Lessons from mutating a nanobody against an Aeromonas protein

The target was a putative quinol monooxygenase from Aeromonas.

Target sequence: MTDYERAIQMKIYCVAQYLPKKGCEERLFNALKSLEEGSCQEPGCIQYVTTKRVASPFAEGGGLPIVMNEIWASIDDFEYHCQTKPIKAFFENECLSQNGSVESWDVSIFEGE

Starting nanobody (VHH), numbered sequentially along the chain: QVQLQESGGGLVQAGGSLRLSCAASGRIFDIYLMGWFRQAPGKEREFVAAVRWRVGITYNADSVKGRFTISRDNAKNTVSLQMNSLKPEDTAVYYCAAIERGGGSYLLDYYWGQGTQVTVSS

Folding the sequences together gives this model.
């Protein structure tokens, strides 16, 4: 990658939404929260913040109640993150395991400055 | 619509091996994951192994790590499960599954095969 190409590389904004199984809201939030420190230390991680949806008359949209808000310096940094052991383990233990806390998930990424 | 066709089940002695196969057809462009779940008599269906369809990253339940290997064949739109060091506890109906995101929804849709019996005798 040339210096010019790297200079114009867009950030990746990731909205990773999770629907917890009934009664698993706190467990899921804590599992996601536990990923923050390690993820924030990865090269290219600009933001990695676990949040809960809140109500407002100005917030009329849908979505899932728990969201990991991520910003990566590049698509390559995002894709590397997705393949790390902690992220694979989270997916295995919480999303795919029958004893996991996640009912459904949706991961979307957007580019911007 | 995804259609799933399973094969490869059977009876095997403990310590033996089996290879399950699942062919996907129809609208396969929407698949996030394909994989295997199993259900033993009197138990809930449980996750076994899955592969990210487009990128090839694999996931395995702790109970089968080191013994089962999931793989995909891009040319044939199939996923396979190589099951080694089989134990009587692995006896179950094994279901191929495809997971995709439903149109206009944040919820996931699961599609299931018919199931194939795996029986491991002691």
């Amino acid at each position: 990658m040339t210096d010019y190409e790297r200079a114009i590389q867009m950030k990746i904004y990731c909205v990773a939404q999770y629907l917890p199984k009934k009664g698993c809201e706190e467990r899921l939030f804590n599992a996601l929260k536990s990923l923050e420190e390690g993820s924030c230390q990865e090269p290219g991680c600009i933001q990695y913040v676990t949040t809960k949806r809140v109500a407002s008359p100005f917030a009329e949209g849908g979505g899932l109640p728990i969201v990991m808000n991520e910003i990566w310096a590049s698509i390559d940094d995002f894709e590397y993150h997705c393949q790390t052991k902690p992220i694979k383990a989270f997916f295995e233990n919480e999303c795919l395991s029958q004893n996991g806390s996640v009912e459904s998930w949706d991961v979307s990424i957007f580019e911007g400055e | 619509q995804v259609q799933l066709q399973e094969s490869g089940g059977g009876l095997v002695q403990a310590g033996g091996s089996l290879r399950l196969s699942c062919a996907a057809s129809g609208r396969i462009f929407d698949i996030y994951l394909m994989g295997w779940f199993r259900q033993a008599p009197g138990k809930e269906r449980e996750f076994v192994a899955a592969v990210r369809w487009r990128v090839g990253i694999t996931y395995n339940a702790d109970s089968v790590k080191g013994r089962f290997t999931i793989s995909r064949d891009n040319a044939k739109n199939t996923v396979s499960l190589q099951m080694n060091s089989l134990k009587p506890e692995d006896t179950a109906v094994y279901y191929c599954a495809a997971i995709e995101r439903g149109g206009g929804s944040y919820l996931l849709d699961y599609y299931w095969g018919q199931g194939t019996q795996v029986t491991v005798s002691s």

All structures and binding outcomes here were predicted by computation, and none was measured.

Step 1 made the mutation Y106->F in the binder's CDR3, and predicted affinity increased. The tyrosine had rested against target Q17, G63, L64 and D106, with a backbone hydrogen bond to target S104. Phenylalanine retained the contacts with G63, L64 and D106, while binder Y32 gained a hydrogen bond to target W105. The hydroxyl was apparently dispensable on this partly nonpolar patch. F106 was carried forward in the running best.

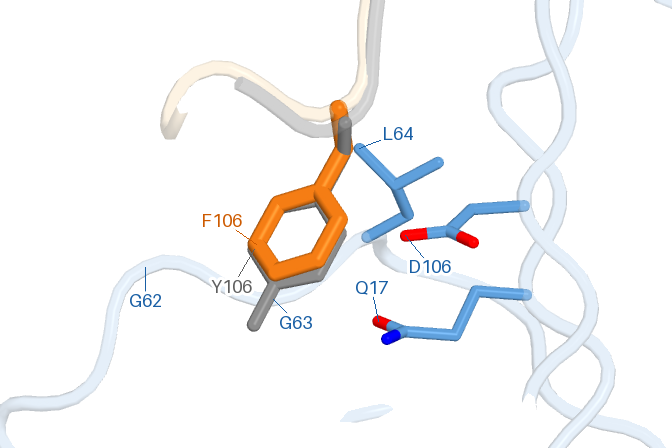
Y106->F beside target Q17, G62, G63, L64 and D106, with the old side chain in gray, the new one in orange and target residues in blue. Dashes in these pictures mark polar contacts in a single prediction; only those that persist from model to model count as bonds in the text.

Step 2 combined I99->V and F106->H in CDR3, and computed binding went down sharply. Binder I99 had only grazed target L96, while F106 had lain against target G63, L64 and D106. The variant could not be placed reliably on the target, so there were no new contacts to interpret. The loss could not be assigned to either mutation, and both were dropped.

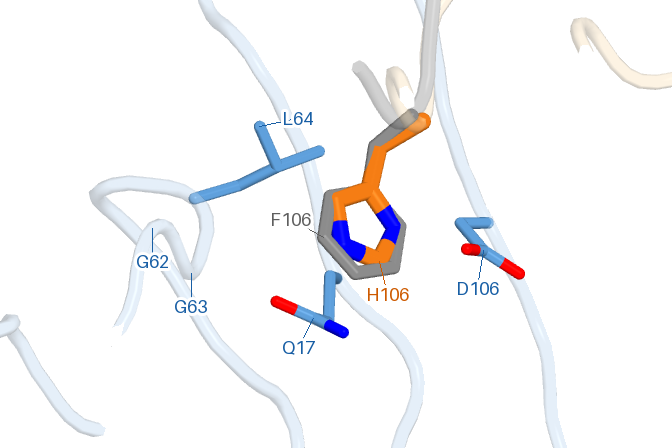
F106->H with target Q17, G62, G63, L64 and D106.

In step 3, L108->N in CDR3 was predicted to boost binding. Leucine had touched target S104 and W105 and bonded to S104 through its backbone. Asparagine preserved that bond and the W105 contact, adding hydrogen bonds to S104 and to the backbone of W105. A small amide probably suited this target strand because it could pair with polar groups that leucine could only cover. Binder D62 also no longer sat near the like charge of target E92. N108 joined the running best.

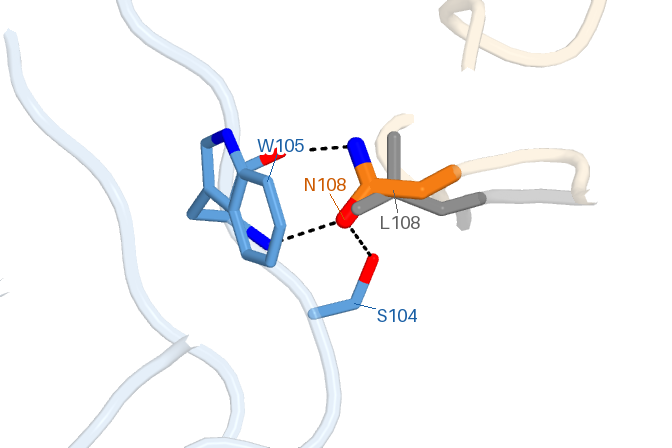
L108->N with target S104 and W105.

Step 4 changed the neighboring residue, L107->D, and was computed to be strongly unfavorable. Leucine had sat against target S104, whereas aspartate only brushed S104 and L19. Binder N108 lost its bonds to S104, binder I57 left target K88, and binder D62 again approached target E92. A charge at position 107 seemed to unsettle its surroundings, and leucine stayed.

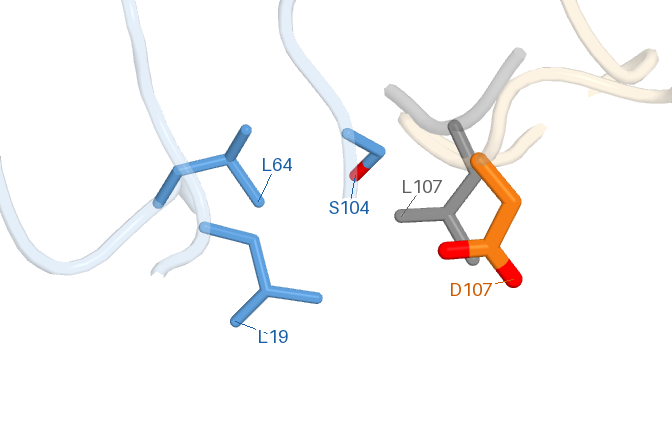
L107->D with target L19, L64 and S104.

Step 5 paired L33->V in CDR1 with the reversion N108->L, and predicted affinity decreased greatly. Binder L33 had contacted target F91, and N108 had hydrogen-bonded to target S104 and W105. No dependable model of the new complex emerged, leaving each mutation's share unclear. Neither was kept.

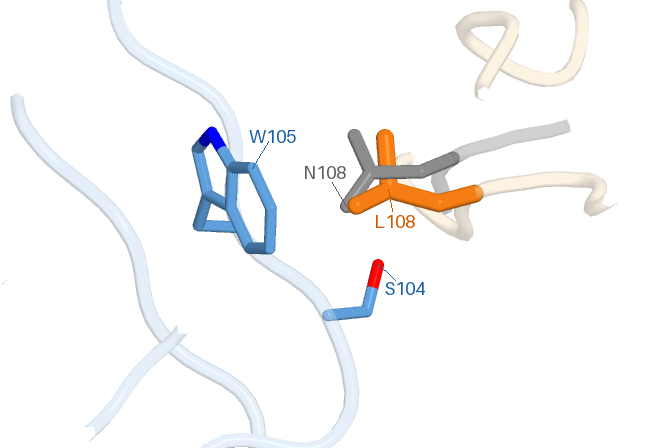
N108->L with target S104 and W105.

In step 6, F106->K was expected to reduce affinity. Phenylalanine had covered target Q17, G62, G63, L64 and D106. Lysine instead formed a salt bridge with target E103, and the binder shifted. The bridge from binder R101 to target D106 disappeared, as did the bonds from binder N108 to target S104. The new ion pair apparently did not repay those losses, and F106 remained.

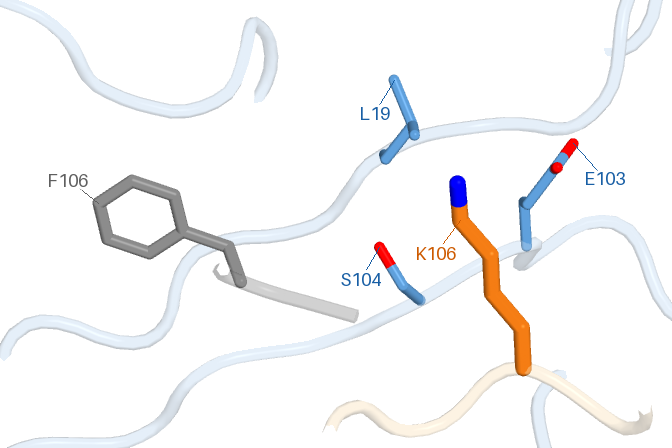
F106->K with target L19, E103 and S104, the old binder superimposed on the new pose.

Step 7 made L33->V alone, and computed binding went down. Valine touched target F91 as leucine had, but binder N108 lost a hydrogen bond to target S104. The shorter side chain may have acted indirectly, since its own contacts did not explain the decline. The running best kept leucine.

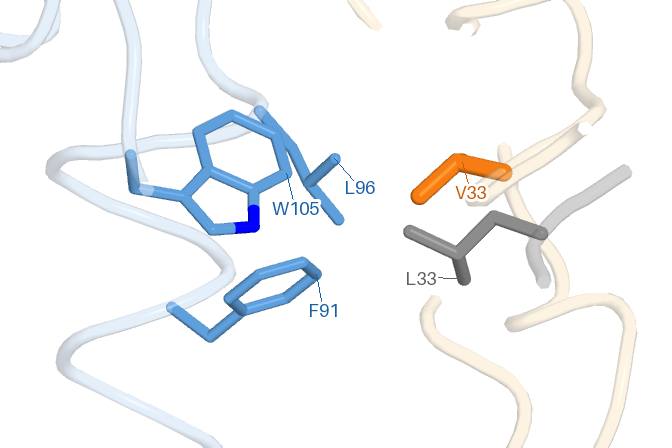
L33->V with target F91, L96 and W105.

Step 8 introduced Y59->W in CDR2, which was predicted to diminish binding severely. Tyrosine had nestled among K88, F91, E92 and L96 on a helical part of the target. With tryptophan, the prediction gave no trustworthy binding position. The larger ring system perhaps failed to reproduce a close fit, and it was discarded.

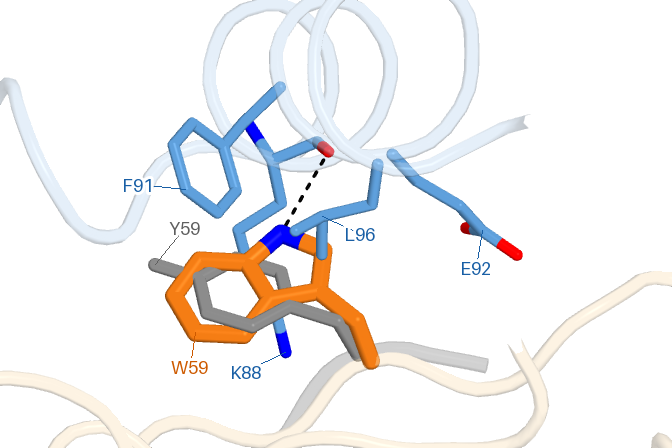
Y59->W with target K88, F91, E92 and L96.

Step 9 joined S105->T to N108->L in CDR3, and predicted affinity decreased steeply. Binder residue 105 merely traded a faint contact with target D106 for one with target L64. Leucine at 108 still touched target W105 but made none of asparagine's hydrogen bonds, and binder D62 came near target E92. The missing bonds were a plausible cause, although threonine could also have contributed. The pair was set aside.

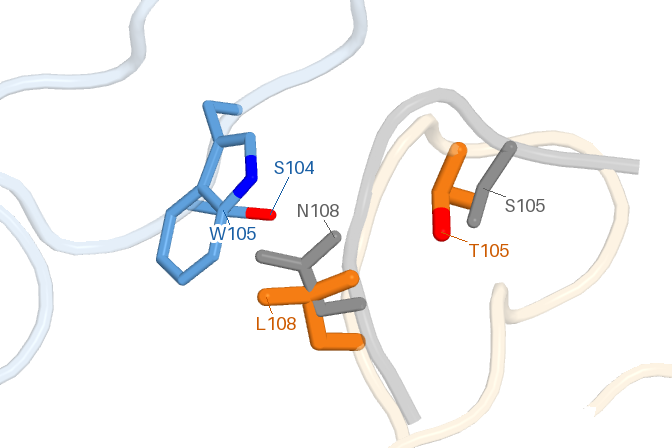
N108->L and S105->T with target S104 and W105.

In step 10, N108->L with D109->L, also in CDR3, was computed to be highly unfavorable. Leucine at 108 lay against target S104 and W105 without bonding to them. Binder residue 109 had no lasting contact with the target as either aspartate or leucine, so the extra nonpolar surface found no evident partner. Its separate effect was unknown, and the running best stood.

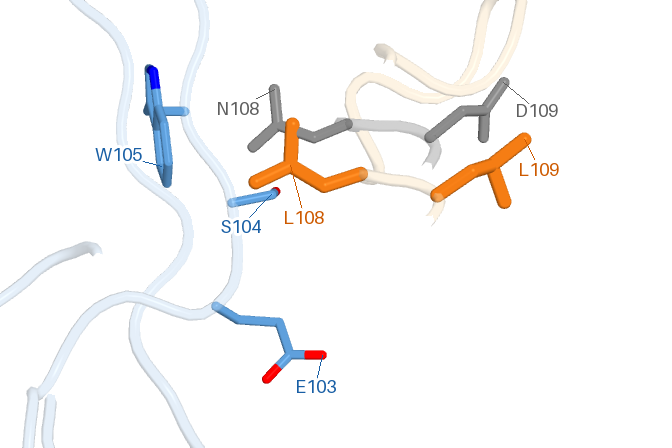
N108->L and D109->L with target E103, S104 and W105.

Step 11 made G102->R and G103->E in CDR3, and computed binding went up. Neither position touched the target consistently before or after, so contacts did not explain the gain. Replacing flexible glycines may have steadied the loop, but this was only an inference, and neither mutation was tested alone. Both entered the running best.

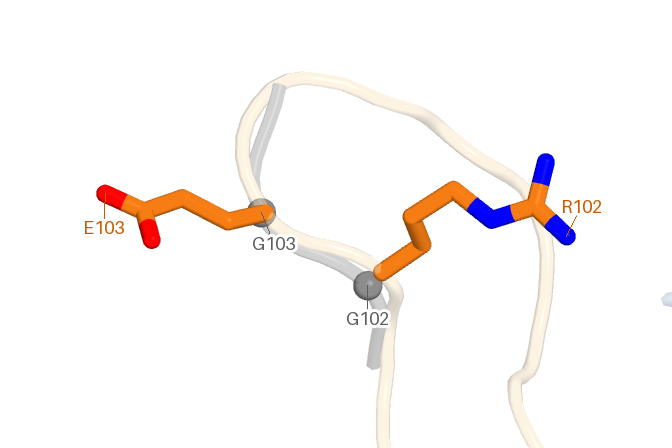
G102->R and G103->E, with no target residue near enough to be drawn.

Step 12 made N108->L by itself, and predicted affinity decreased substantially. Leucine held on to the backbone bond to target S104 and the contact with target W105, but the amide's hydrogen bonds were gone. A new bond from binder Y32 to W105 did not compensate. This comparison isolated position 108 and supported the idea that its polar side chain mattered. Asparagine was retained.

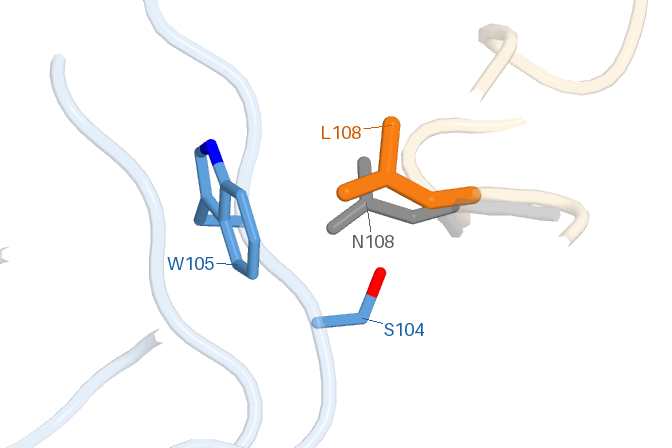
N108->L beside target S104 and W105.

Step 13 combined L107->D and N108->L, a pair expected to reduce affinity greatly. Aspartate gave up the contact that L107 had made with target S104, and residue 108 touched target S104 and W105 without its former hydrogen bonds. Binder R101 gained close contact with target D106, while framework E46 lost target Q98. The result agreed with both single mutations, and neither was adopted.

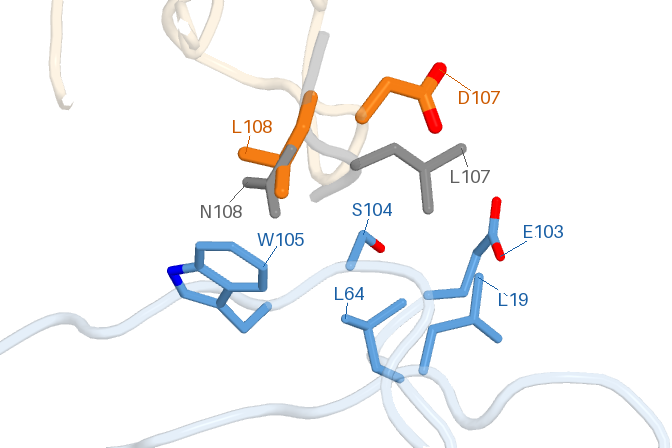
L107->D and N108->L with target L19, L64, E103, S104 and W105.

Step 14 repeated L33->V, now with binder R102 and E103 present, and predicted affinity was essentially unchanged. Valine kept leucine's contacts with target F91 and W105 and added L96. Binder A50, R52 and Y110 gained contacts with target L96, F91 and E103, respectively. Meanwhile, binder T58 and N60 lost backbone bonds to target K88 and E92, and binder E46 left target Q98. Gains and losses seemed to cancel, and the contrast with step 7 suggested that the mutation's effect depended on the surrounding sequence. L33 stayed.

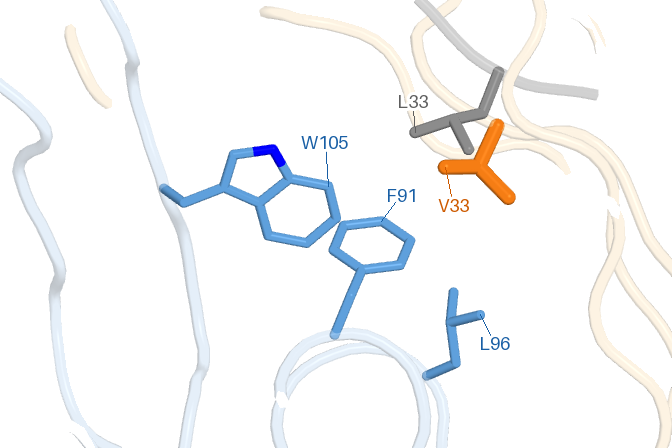
L33->V beside target F91, L96 and W105.

In step 15, Y32->L in CDR1 was predicted to diminish binding. Tyrosine had lightly touched target W105 and D106, and leucine grazed only W105. Binder L33, F47 and R52 picked up contacts with target L96, E92 and F91, respectively, but binder Y59 and N60 lost their hold on E92, and binder E46 lost target Q98. A peripheral residue may thus have influenced how the whole binder sat. Tyrosine was kept.

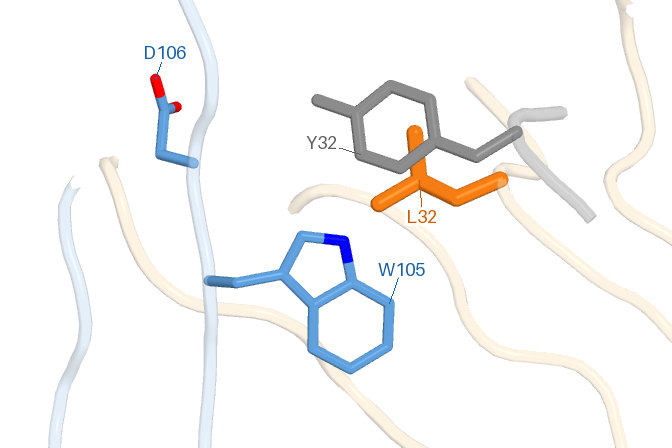
Y32->L with target W105 and D106.

Step 16 made F106->M, and computed binding stayed about level. Methionine met the same target residues as phenylalanine: Q17, G63, L64 and D106. This patch appeared to accept a sizeable nonpolar side chain with or without a ring. The running best retained F106.

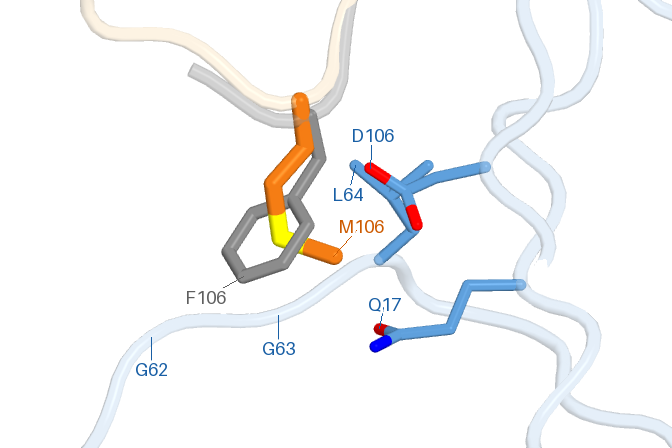
F106->M with target Q17, G62, G63, L64 and D106.

Step 17 made Y59->M, and computed binding went down by a wide margin. Tyrosine had spanned target K88, F91, E92 and L96, whereas the methionine variant yielded no reliable complex. Together with step 8, this suggested that nonpolar bulk alone was insufficient and that tyrosine's shape or hydroxyl mattered. Y59 remained.

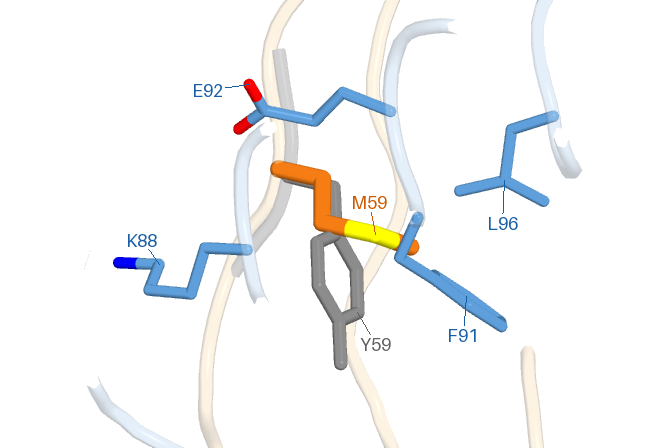
Y59->M with target K88, F91, E92 and L96, the variant superimposed on the earlier design's pose.

In step 18, L107->Q was computed to be very unfavorable. Glutamine only skimmed target S104, where leucine had made firm contact, and binder N108 lost its hydrogen bonds to target S104 and W105. New bonds from binder R101 to W105 and from binder F106 to S104 did not make up the difference. Because neutral glutamine behaved much like aspartate, the likely problem was the loss of a nonpolar side chain that helped position N108. Leucine was retained.

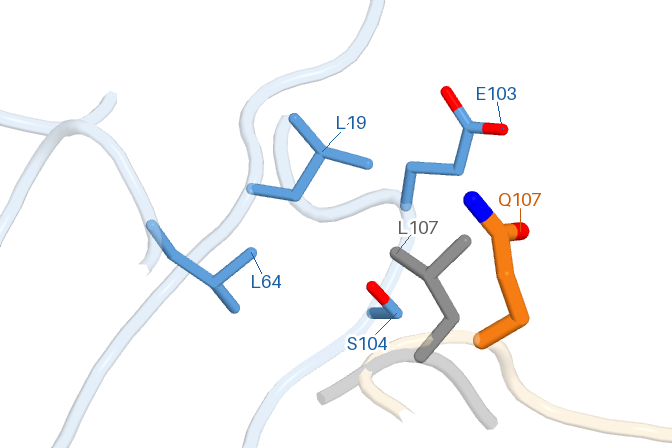
L107->Q with target L19, L64, E103 and S104.

Step 19 introduced R101->L in CDR3, and predicted affinity decreased sharply. Arginine had formed a salt bridge with target D106, while leucine found no stable partner. Binder L33 gained a contact with target L96, but that apparently could not replace the charge pairing. The mutation was dropped.

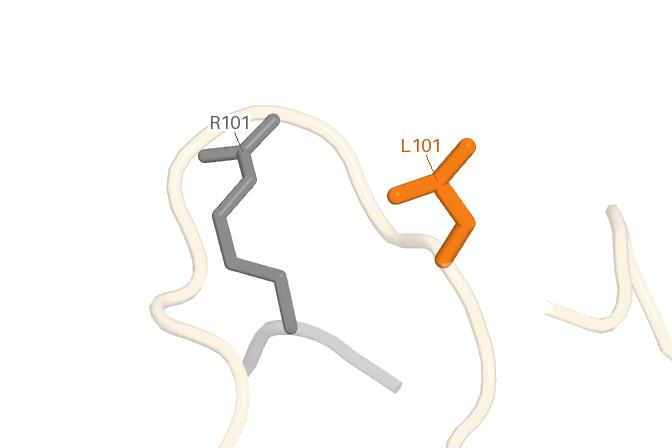
R101->L, with the old binder superimposed on the new pose and no target residue near enough to be drawn.

The best design overall came from step 11 and carried Y106->F, L108->N, G102->R and G103->E. Together these mutations were expected to enhance affinity greatly over the start, and the interface was modelled with confidence.

Final sequence: QVQLQESGGGLVQAGGSLRLSCAASGRIFDIYLMGWFRQAPGKEREFVAAVRWRVGITYNADSVKGRFTISRDNAKNTVSLQMNSLKPEDTAVYYCAAIERREGSFLNDYYWGQGTQVTVSS

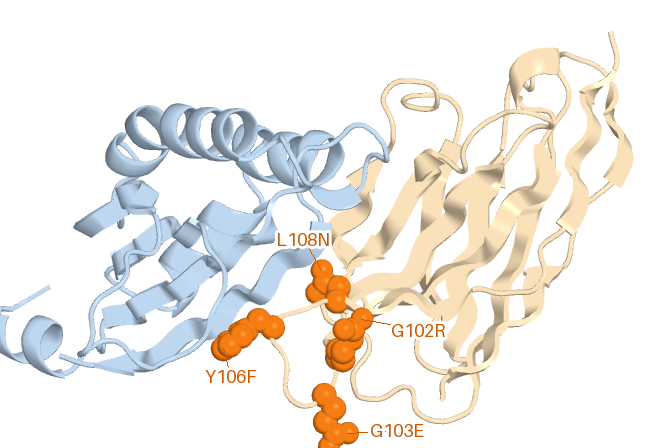
The whole final complex, with the target in pale blue, the binder in pale orange and side chains that differ from the start as orange spheres.

Along the target strand from S104 to D106, the predictions favored a particular set of CDR3 side chains. These were a positive arginine at binder position 101 to pair with D106, a nonpolar leucine at 107 against S104, and an asparagine at 108 to hydrogen-bond with S104 and the W105 backbone. At binder position 106 they favored phenylalanine or methionine over the patch of target Q17, G63, L64 and D106. They also preferred the binder pair R102 and E103 to glycines, despite its lack of steady contact.

On the target's helical surface, the predictions favored tyrosine at binder position 59, lying across K88, F91, E92 and L96. Binder L33 against target F91 and W105 was a safer choice than valine, and Y32 was preferred to leucine. Binder E46, F47, I57, T58, N60 and K65 supplied further contacts, including a salt bridge from K65 to target E92, but were never varied. The predictions argued against aspartate or glutamine at binder position 107, leucine at 101 or 108, lysine at 106, and tryptophan or methionine at 59.